Minibinder swaps against a Lactobacillales glutaredoxin

The target was a glutaredoxin from Lactobacillales.

Target sequence: MNEKTLYFSSLCPDTVPFKAAMERLGVTAREVDITASMRNLKEFLRLRDNEAVFTPRKEQGMVGVPCLVYGGDYIFEVSDLEERFAN

Starting minibinder: DRRRRMQRQTIRFIRLLIRRFQQLLREIRRVRRRGRGRRRRREERELIRDLKAFGRFIKSLLRAQAARGFNPDAERQIRAIDRDVERLERE

The predicted pose of the binder on its target:
Amino acid sequence: MNEKTLYFSSLCPDTVPFKAAMERLGVTAREVDITASMRNLKEFLRLRDNEAVFTPRKEQGMVGVPCLVYGGDYIFEVSDLEERFAN
Amino acid sequence: DRRRRMQRQTIRFIRLLIRRFQQLLREIRRVRRRGRGRRRRREERELIRDLKAFGRFIKSLLRAQAARGFNPDAERQIRAIDRDVERLERE
């Protein structure tokens, strides 16, 4: 079953507008707070360390959250959520 | 401007990550003080492995920030993380 997963941190202020946009668009996901536990951090880092889409953020010194993962798509910006899920 | 706002937020976020690293360090010290036994030694080893992984992640962010010319504290923060890990390894 193909599931949506939101990687985020409760410590990151960008989380608030991203989650608000998801709610407005009716998008739900399994939520993984990468700063809540080492298990959650390790799950995220397996993606961040191996997926090329993270390279620009890694090079700019950015963590790479919030990040909604759905199938092969990685969504980092509210505008991209809107493009993907709006009618 | 948007780029500078993103850089400032990233610096603030990394300070919070460093605080979480220090909390894990304190947890390891507490485990060490509570005595010994096979289960507690295993627990301590797992926590130290996690601390090292977390430290490496934070340092990778700091190195990139230093290379990009934002976060003037980055090199000091890297050295502090290295000292903390080195001390734990010496026991």
């Amino acid at each position: 079953m193909n599931e949506k997963t939101l990687y985020f941190s409760s410590l990151c202020p960008d989380t608030v507008p991203f989650k608000a946009a998801m709610e407005r668009l009716g998008v739900t996901a399994r939520e993984v707070d990468i700063t809540a536990s080492m298990r959650n951090l390790k799950e995220f880092l397996r993606l961040r360390d191996n997926e090329a889409v993270f390279t620009p953020r890694k090079e700019q010194g950015m963590v790479g959250v919030p990040c909604l993962v759905y199938g092969g798509d990685y969504i980092f910006e509210v505008s991209d959520l809107e493009e993907r899920f709006a009618n | 401007d948007r780029r500078r706002r993103m850089q400032r937020q990233t610096i603030r976020f990394i300070r919070l990550l460093i605080r979480r690293f220090q909390q894990l360090l304190r947890e390891i010290r507490r485990v060490r003080r509570r005595g010994r036994g096979r289960r507690r030694r295993r627990e301590e080893r797992e926590l130290i492995r996690d601390l090292k992984a977390f430290g490496r992640f934070i340092k990778s962010l700091l190195r990139a920030q230093a290379a990009r010319g934002f976060n003037p504290d980055a090199e000091r923060q890297i050295r502090a993380i290295d000292r903390d890990v080195e001390r734990l390894e010496r026991e």

All structures and binding outcomes here were computed, not measured.

Trial 1 was L17S, on the binder's first helix, where Leu17 had grazed the target's Thr35 and Val63. The interface after L17S was predicted to be less stable, so the starting design remained the current lead. Ser17 made no steady contact, and the binder's Phe13, Asp50 and Leu61 each lost a contact. The leucine probably supported the surrounding nonpolar side chains in a way that a small, polar serine could not.

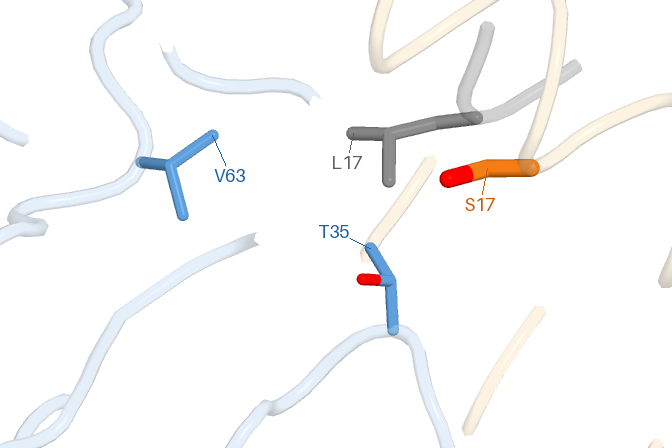
L17S beside the target's Thr35 and Val63, with the old side chain in gray, the new one in orange and target residues in blue. Only one of the repeated predictions is pictured each time, with dashes for its possible hydrogen bonds; a bond that most other predictions lack is treated as absent in the text.

Trial 2 was L61F, on the second helix, where Leu61 had rested against the target's Met62 and Val63. As modelled, the swap was a large loss for binding and was dropped. Phe61 met the target's Gly61 and Val63, the pose shifted, and the binder's Phe13 came away from the target's Ser9 and Cys12. The ring was probably too bulky to fit without displacing the binder.

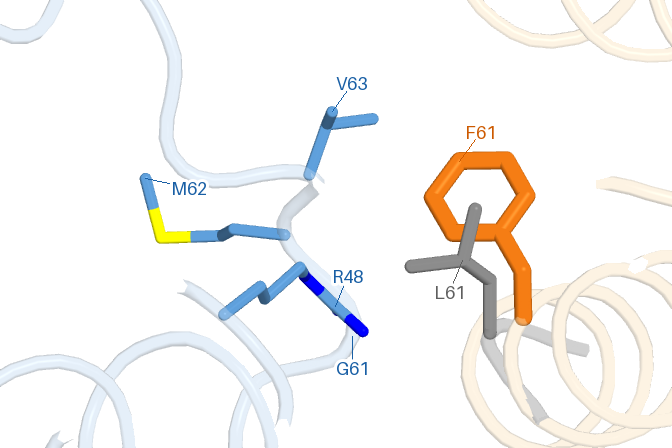
L61F with the target's Arg48, Gly61, Met62 and Val63.

Trial 3 was D50W. Asp50, on the second helix, had lain against the target's Met38 and formed a salt bridge with its Lys42. With D50W introduced, predicted binding improved, and the variant became the current lead. Trp50 spread over the target's Ser37, Met38 and Leu41, while the binder's Arg20, Arg49 and Phe54 gained contacts with Leu11, Met38 and Thr35, respectively. Covering this partly nonpolar patch seemed to be worth more than the salt bridge in this design.

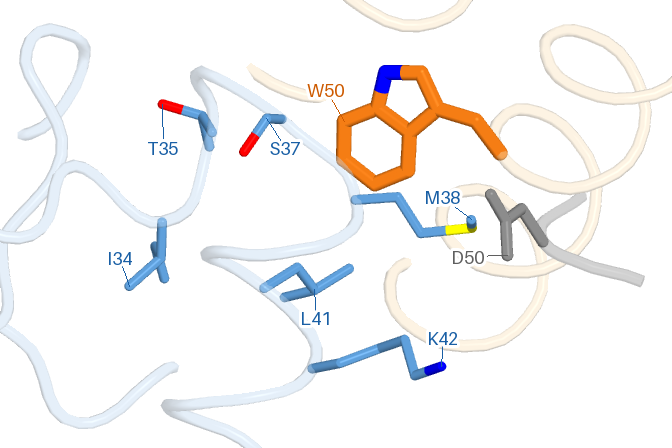
D50W with the target's Ser37, Met38, Leu41, Lys42 and nearby residues.

Trial 4 was M6Q, early in the first helix, where Met6 had leaned on the target's Met62. The modelled interface after M6Q was more stable, and the swap was carried forward. Gln6 only brushed the target's Gln60, although later models placed it against Met62. The contacts did not explain the gain.

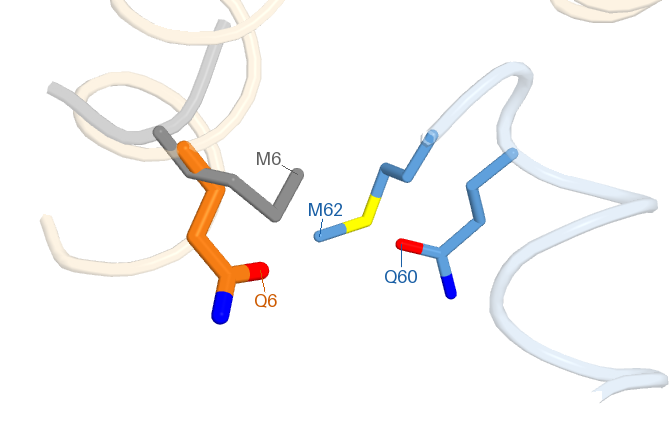
M6Q with the target's Gln60 and Met62.

Trial 5 was L17R + R49M + A53S + F57H. Leu17 had lightly touched the target's Leu11, Thr35 and Val63. On the second helix, Arg49 had lain against the target's Met38 near the like-charged Lys42, Ala53 had grazed Met38 and Leu41, and Phe57 had nestled among Leu41, Leu45, Arg48 and Val63. By prediction, the set was a large loss for binding and was discarded. The variant could not be placed reliably on the target, so its contacts were unknown. Adding charge or polarity at three positions facing nonpolar surface was a plausible cause, but no swap could be singled out.

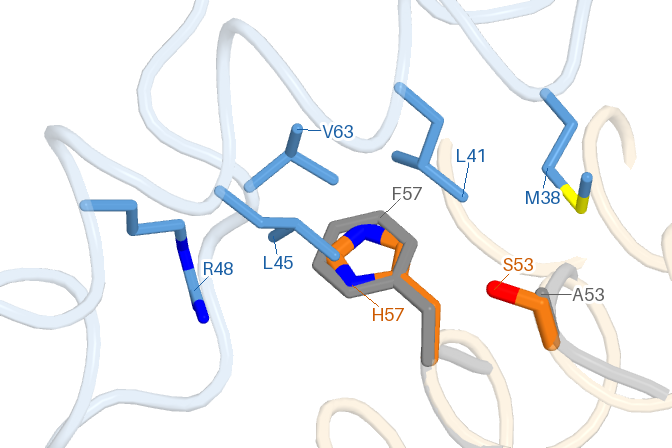
F57H and A53S, laid onto the earlier design's pose, with the target's Met38, Leu41, Leu45, Arg48 and Val63.

Trial 6 was E43R + A53V + S60E + L61V, all on the second helix. Glu43 and Ser60 had held no steady contact, Ala53 had skimmed the target's Met38 and Leu41, and Leu61 had sat against its Val63. When these swaps went in, computed binding improved, and all four entered the current lead. Val53 reached the target's Leu41 and Lys42, and Glu60 formed a salt bridge with its Arg48, despite the like-charged Asp49 nearby. Val61 stayed on Val63, and Arg43 remained clear of the target. Fuller packing and the new charge pair were likely contributors, though neither was tested alone.

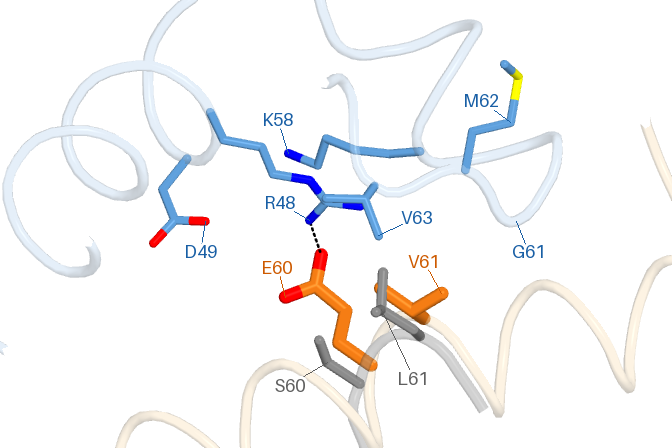
L61V and S60E with the target's Arg48, Asp49, Val63 and nearby residues.

Trial 7 was R20V. Arg20, on the first helix, had lain along the target's Leu11 and hydrogen-bonded to the backbone of its Thr35. The interface after R20V was expected to be less stable, and the swap was set aside. Val20 just reached Leu11, and the binder's Phe54 lost touch with Thr35. Valine's short side chain has no hydrogen-bond donor, which probably accounted for the decline.

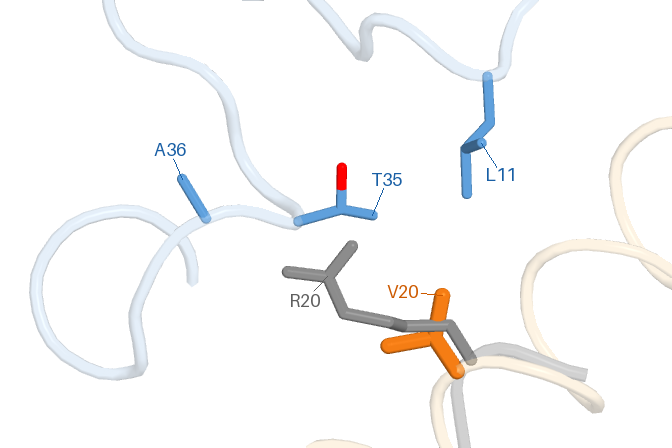
R20V with the target's Leu11, Thr35 and Ala36.

Trial 8 was T10N, on the first helix, where Thr10 had brushed the target's Gly61 and Met62. In the prediction, T10N was a non-event for binding and was not kept. Asn10 was similarly loose beside the target's Gln60, Gly61 and Met62, suggesting that either small polar residue would serve.

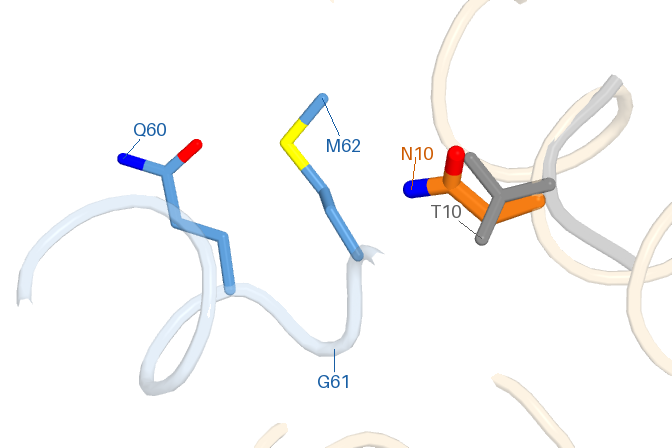
T10N with the target's Gln60, Gly61 and Met62.

Trial 9 was R20K + F54L + E60Q + Q65V. Arg20 had engaged the target's Leu11 and Thr35. On the second helix, Phe54 had covered the target's Thr35 and Leu41, Glu60 had paired with Arg48, and Gln65 had hydrogen-bonded to the backbone of Gly61. With the set introduced, predicted binding declined sharply, and the current lead stood. Lys20 and Gln60 only grazed their former partners, Leu54 held just Leu41, and Val65 touched Gly61 without bonding. Losing the backbone hydrogen bonds and the salt bridge together probably did the damage.

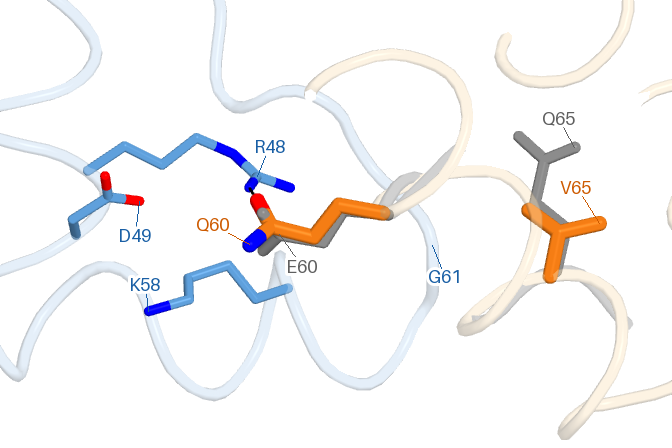
E60Q and Q65V with the target's Arg48, Asp49, Lys58 and Gly61.

Trial 10 was L17M + F54L + A64F + R68N. Leu17 had made its light contacts around the target's Thr35, and Phe54 had covered Thr35 and Leu41. Farther along the second helix, Ala64 had skimmed the target's Lys58, Glu59 and Gly61, and Arg68 had rested on Glu59 and Gln60. The modelled interface was about as stable as before, and none of the swaps was adopted. Met17 settled on Thr35, Leu54 kept only Leu41, and Phe64 lay against Lys58 and Glu59. Asn68 stayed on Gln60 and hydrogen-bonded to the Glu59 backbone, while the binder's Thr10 bonded to that of Gly61. The added contacts either counted for little or offset losses within the set.

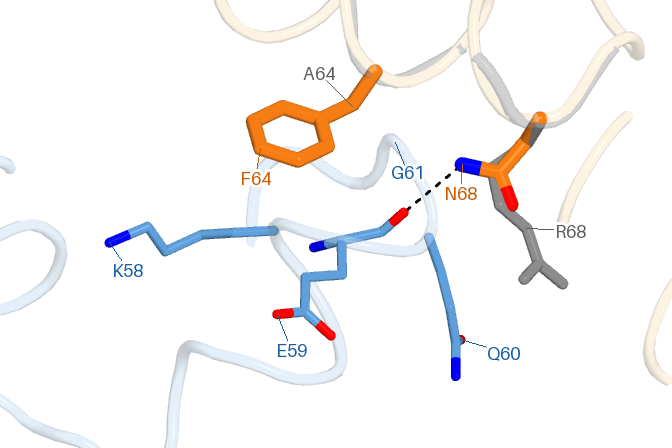
R68N and A64F with the target's Lys58, Glu59, Gln60 and Gly61.

Trial 11 was R49W, where Arg49 had lain against the target's Met38. As computed, the swap was a loss for binding and was dropped. Trp49 touched the same methionine, so its extra bulk found no new partner, and the contacts left the decline unexplained.

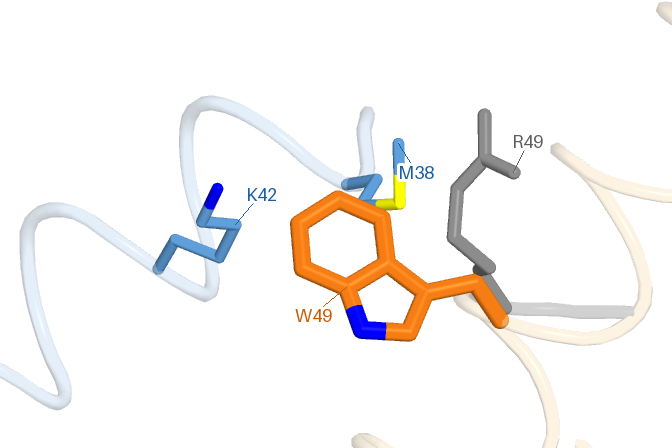
R49W with the target's Met38 and Lys42.

Trial 12 was R19Q, at a first-helix position with no steady target contact. When R19Q was introduced, predicted binding held steady, and the current lead was retained. Gln19 also stayed clear of the target, and the binder's Gln6 slipped off the target's Met62 at no evident cost.

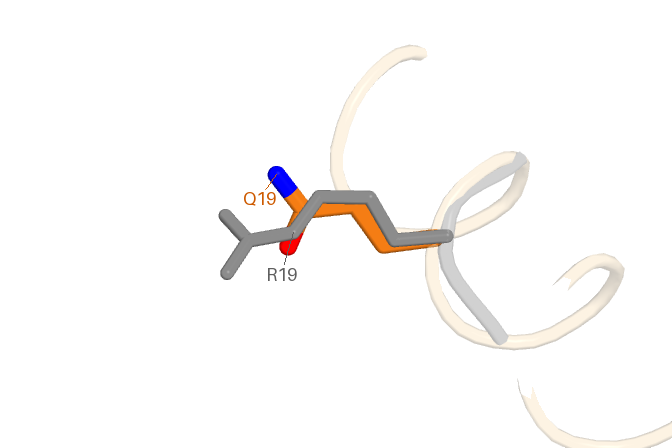
R19Q, with no target residue close enough to draw.

Trial 13 was F54M, replacing the ring that had covered the target's Thr35 and Leu41. The interface after F54M was predicted to be about as stable as before, and Phe54 was kept. Met54 made only faint contact with Leu41. Taken with the leucine in trial 10, this suggested that the position did not need an aromatic ring.

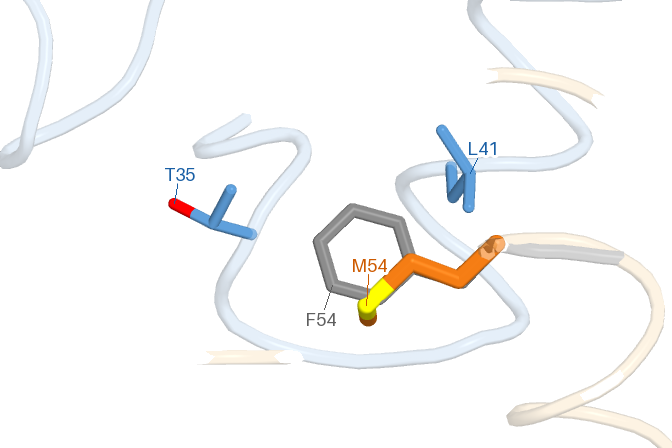
F54M with the target's Thr35 and Leu41.

Trial 14 was D1S + T10N + W50D + E89L. Asp1, at the binder's N-terminus, and Glu89, on its third helix, had made no steady contact. Thr10 had brushed the target's Gly61 and Met62, and Trp50 had covered its Ala36, Ser37 and Met38. By prediction, the set made no real difference to binding and was not carried forward. Ser1 and Leu89 stayed off the target, and Asn10 remained loose. Asp50 touched Met38 and restored the salt bridge to Lys42, while the binder's Phe54 moved from Thr35 to Met38. Tryptophan may have mattered less in this background than in trial 3, or the accompanying swaps may have masked its loss.

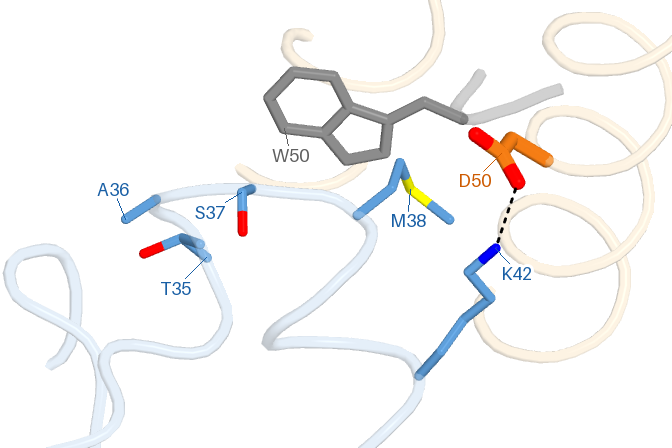
W50D with the target's Thr35, Ala36, Ser37, Met38 and Lys42.

Trial 15 was F13E + R20Y + F54W + F57N. Phe13, on the first helix, had been surrounded by the target's Ser9, Leu11, Cys12, Pro13, Val63 and Val65. Arg20 had held the target's Leu11 and Thr35, Phe54 its Thr35 and Leu41, and Phe57 its Leu41, Leu45, Arg48 and Val63. With these swaps, computed binding fell steeply, and the variant was discarded. The pose shifted, leaving Glu13 just within reach of Cys12 and Val63. Asn57 touched Leu45 and hydrogen-bonded to Arg48. Tyr20 kept the Thr35 backbone bond, and both it and Trp54 lay against Met38 and Leu41. These contacts probably could not make up for replacing two well-enclosed rings with polar groups, although neither replacement was isolated.

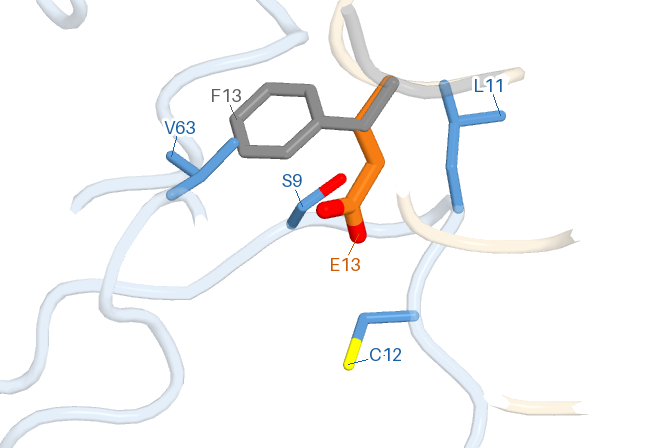
F13E, with the old binder laid onto the new pose, beside the target's Ser9, Leu11, Cys12 and Val63.

Trial 16 was D1S alone, where Asp1 had made no steady contact. The modelled interface was as stable as before, and the swap was left out. Ser1 likewise stayed off the target, so the terminal charge appeared unimportant.

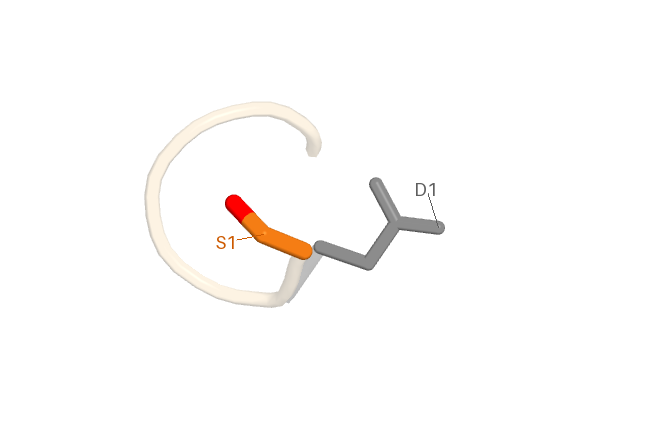
D1S, with no target residue within drawing range.

Trial 17 was Q9D + E46D + F57V + V61P. Gln9, on the first helix, had rested on the target's Pro13. On the second, Glu46 had grazed the target's Met38, Phe57 had spanned Leu41, Leu45, Arg48 and Val63, and Val61 had touched Val63. As predicted by the models, the set was a loss for binding and was not kept. Asp9 stayed on Pro13 but sat near the target's like-charged Asp14, and Asp46 still grazed Met38. Val57 reached only the leucines, while Pro61 met Gly61, Met62 and Val63. The binder's Arg56 gained a salt bridge to the target's Asp49. Charge repulsion, thinner packing at position 57 and a proline within a helix could each have contributed.

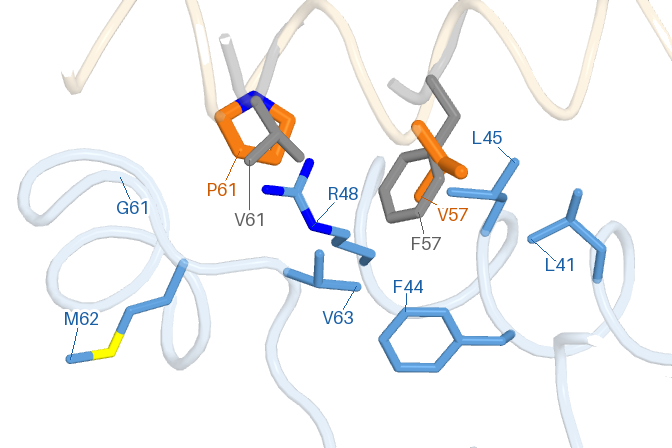
F57V and V61P with the target's Leu41, Leu45, Arg48, Val63 and nearby residues.

Trial 18 was R3Q, on the first helix, where Arg3 had no steady partner on the target. With R3Q introduced, predicted binding held level, and the current lead stayed. Gln3 found no partner either, which likely explained the indifference.

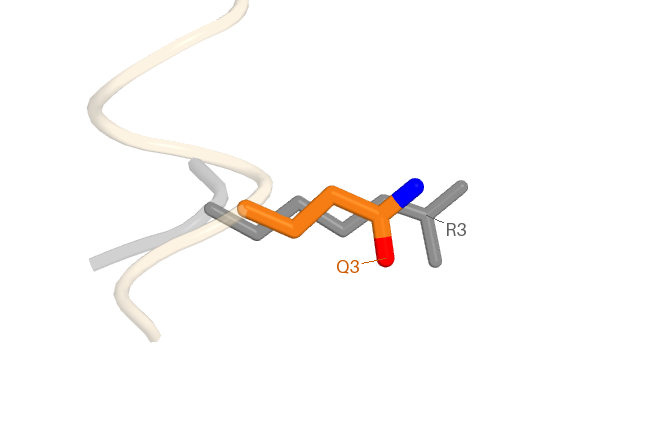
R3Q, with no target residue near enough to show.

Trial 19 was R76A, on the third helix, where Arg76 had made no steady target contact. The interface after R76A was expected to be as stable as before, and the swap was not adopted. Ala76 was also out of contact, consistent with this helix lying outside the interface.

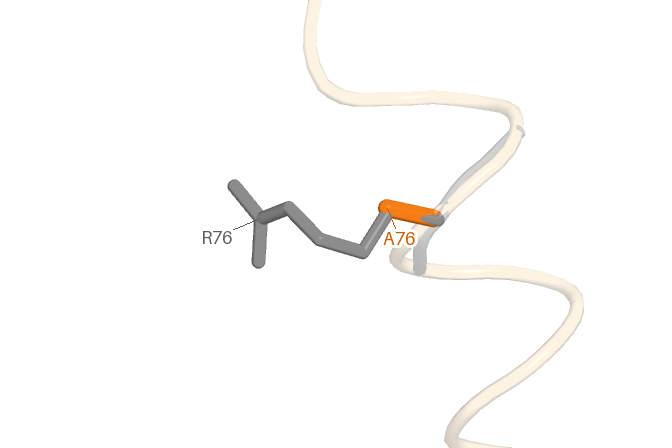
R76A, with no target residue close enough to draw.

The best design overall came from trial 6 and carried M6Q + E43R + D50W + A53V + S60E + L61V. It was predicted to bind far better than the start, with a confidently modelled interface.

Final minibinder: DRRRRQQRQTIRFIRLLIRRFQQLLREIRRVRRRGRGRRRRRRERELIRWLKVFGRFIKEVLRAQAARGFNPDAERQIRAIDRDVERLERE

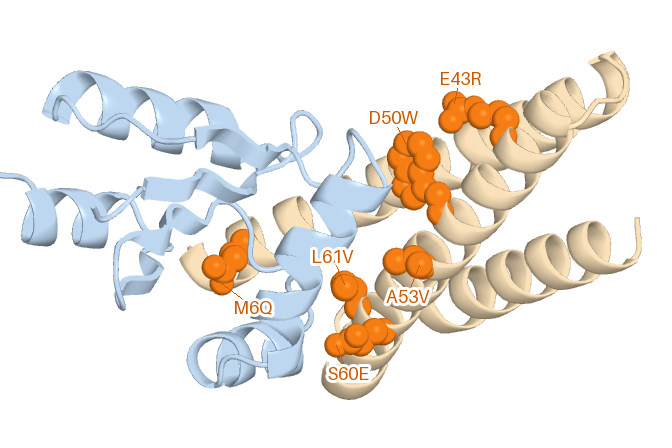
The final complex, with the target in pale blue, the binder in pale orange and side chains that differ from the start as orange spheres.

The predictions favored an interface built on two binder rings: Phe13 among the target's Leu11, Cys12, Val63 and Val65, and Phe57 against its Leu41, Leu45, Arg48 and Val63. Both were replaced only in combinations, all of which fared worse. Around them, the models preferred a nonpolar residue at binder position 17 and a compact aliphatic one at 61, and tolerated several nonpolar choices at 54. Trp50 over the target's Met38 helped when introduced, but later looked replaceable. Gln6 was preferred to methionine and Arg49 to tryptophan, for reasons the contacts did not reveal.

Among polar contacts, the predictions favored Arg20 bonding to the target's Thr35 backbone. Evidence from combinations also supported Gln65 at the target's Gly61 backbone and Glu60 opposite its Arg48, along with the nonpolar Val53 over its Leu41. The models argued against a bulky ring at binder position 61, a short side chain at 20, serine at 17 and, less certainly, polar groups at 13 or 57. Single swaps away from the interface, at binder positions 1, 3, 19 and 76, left predicted binding about the same.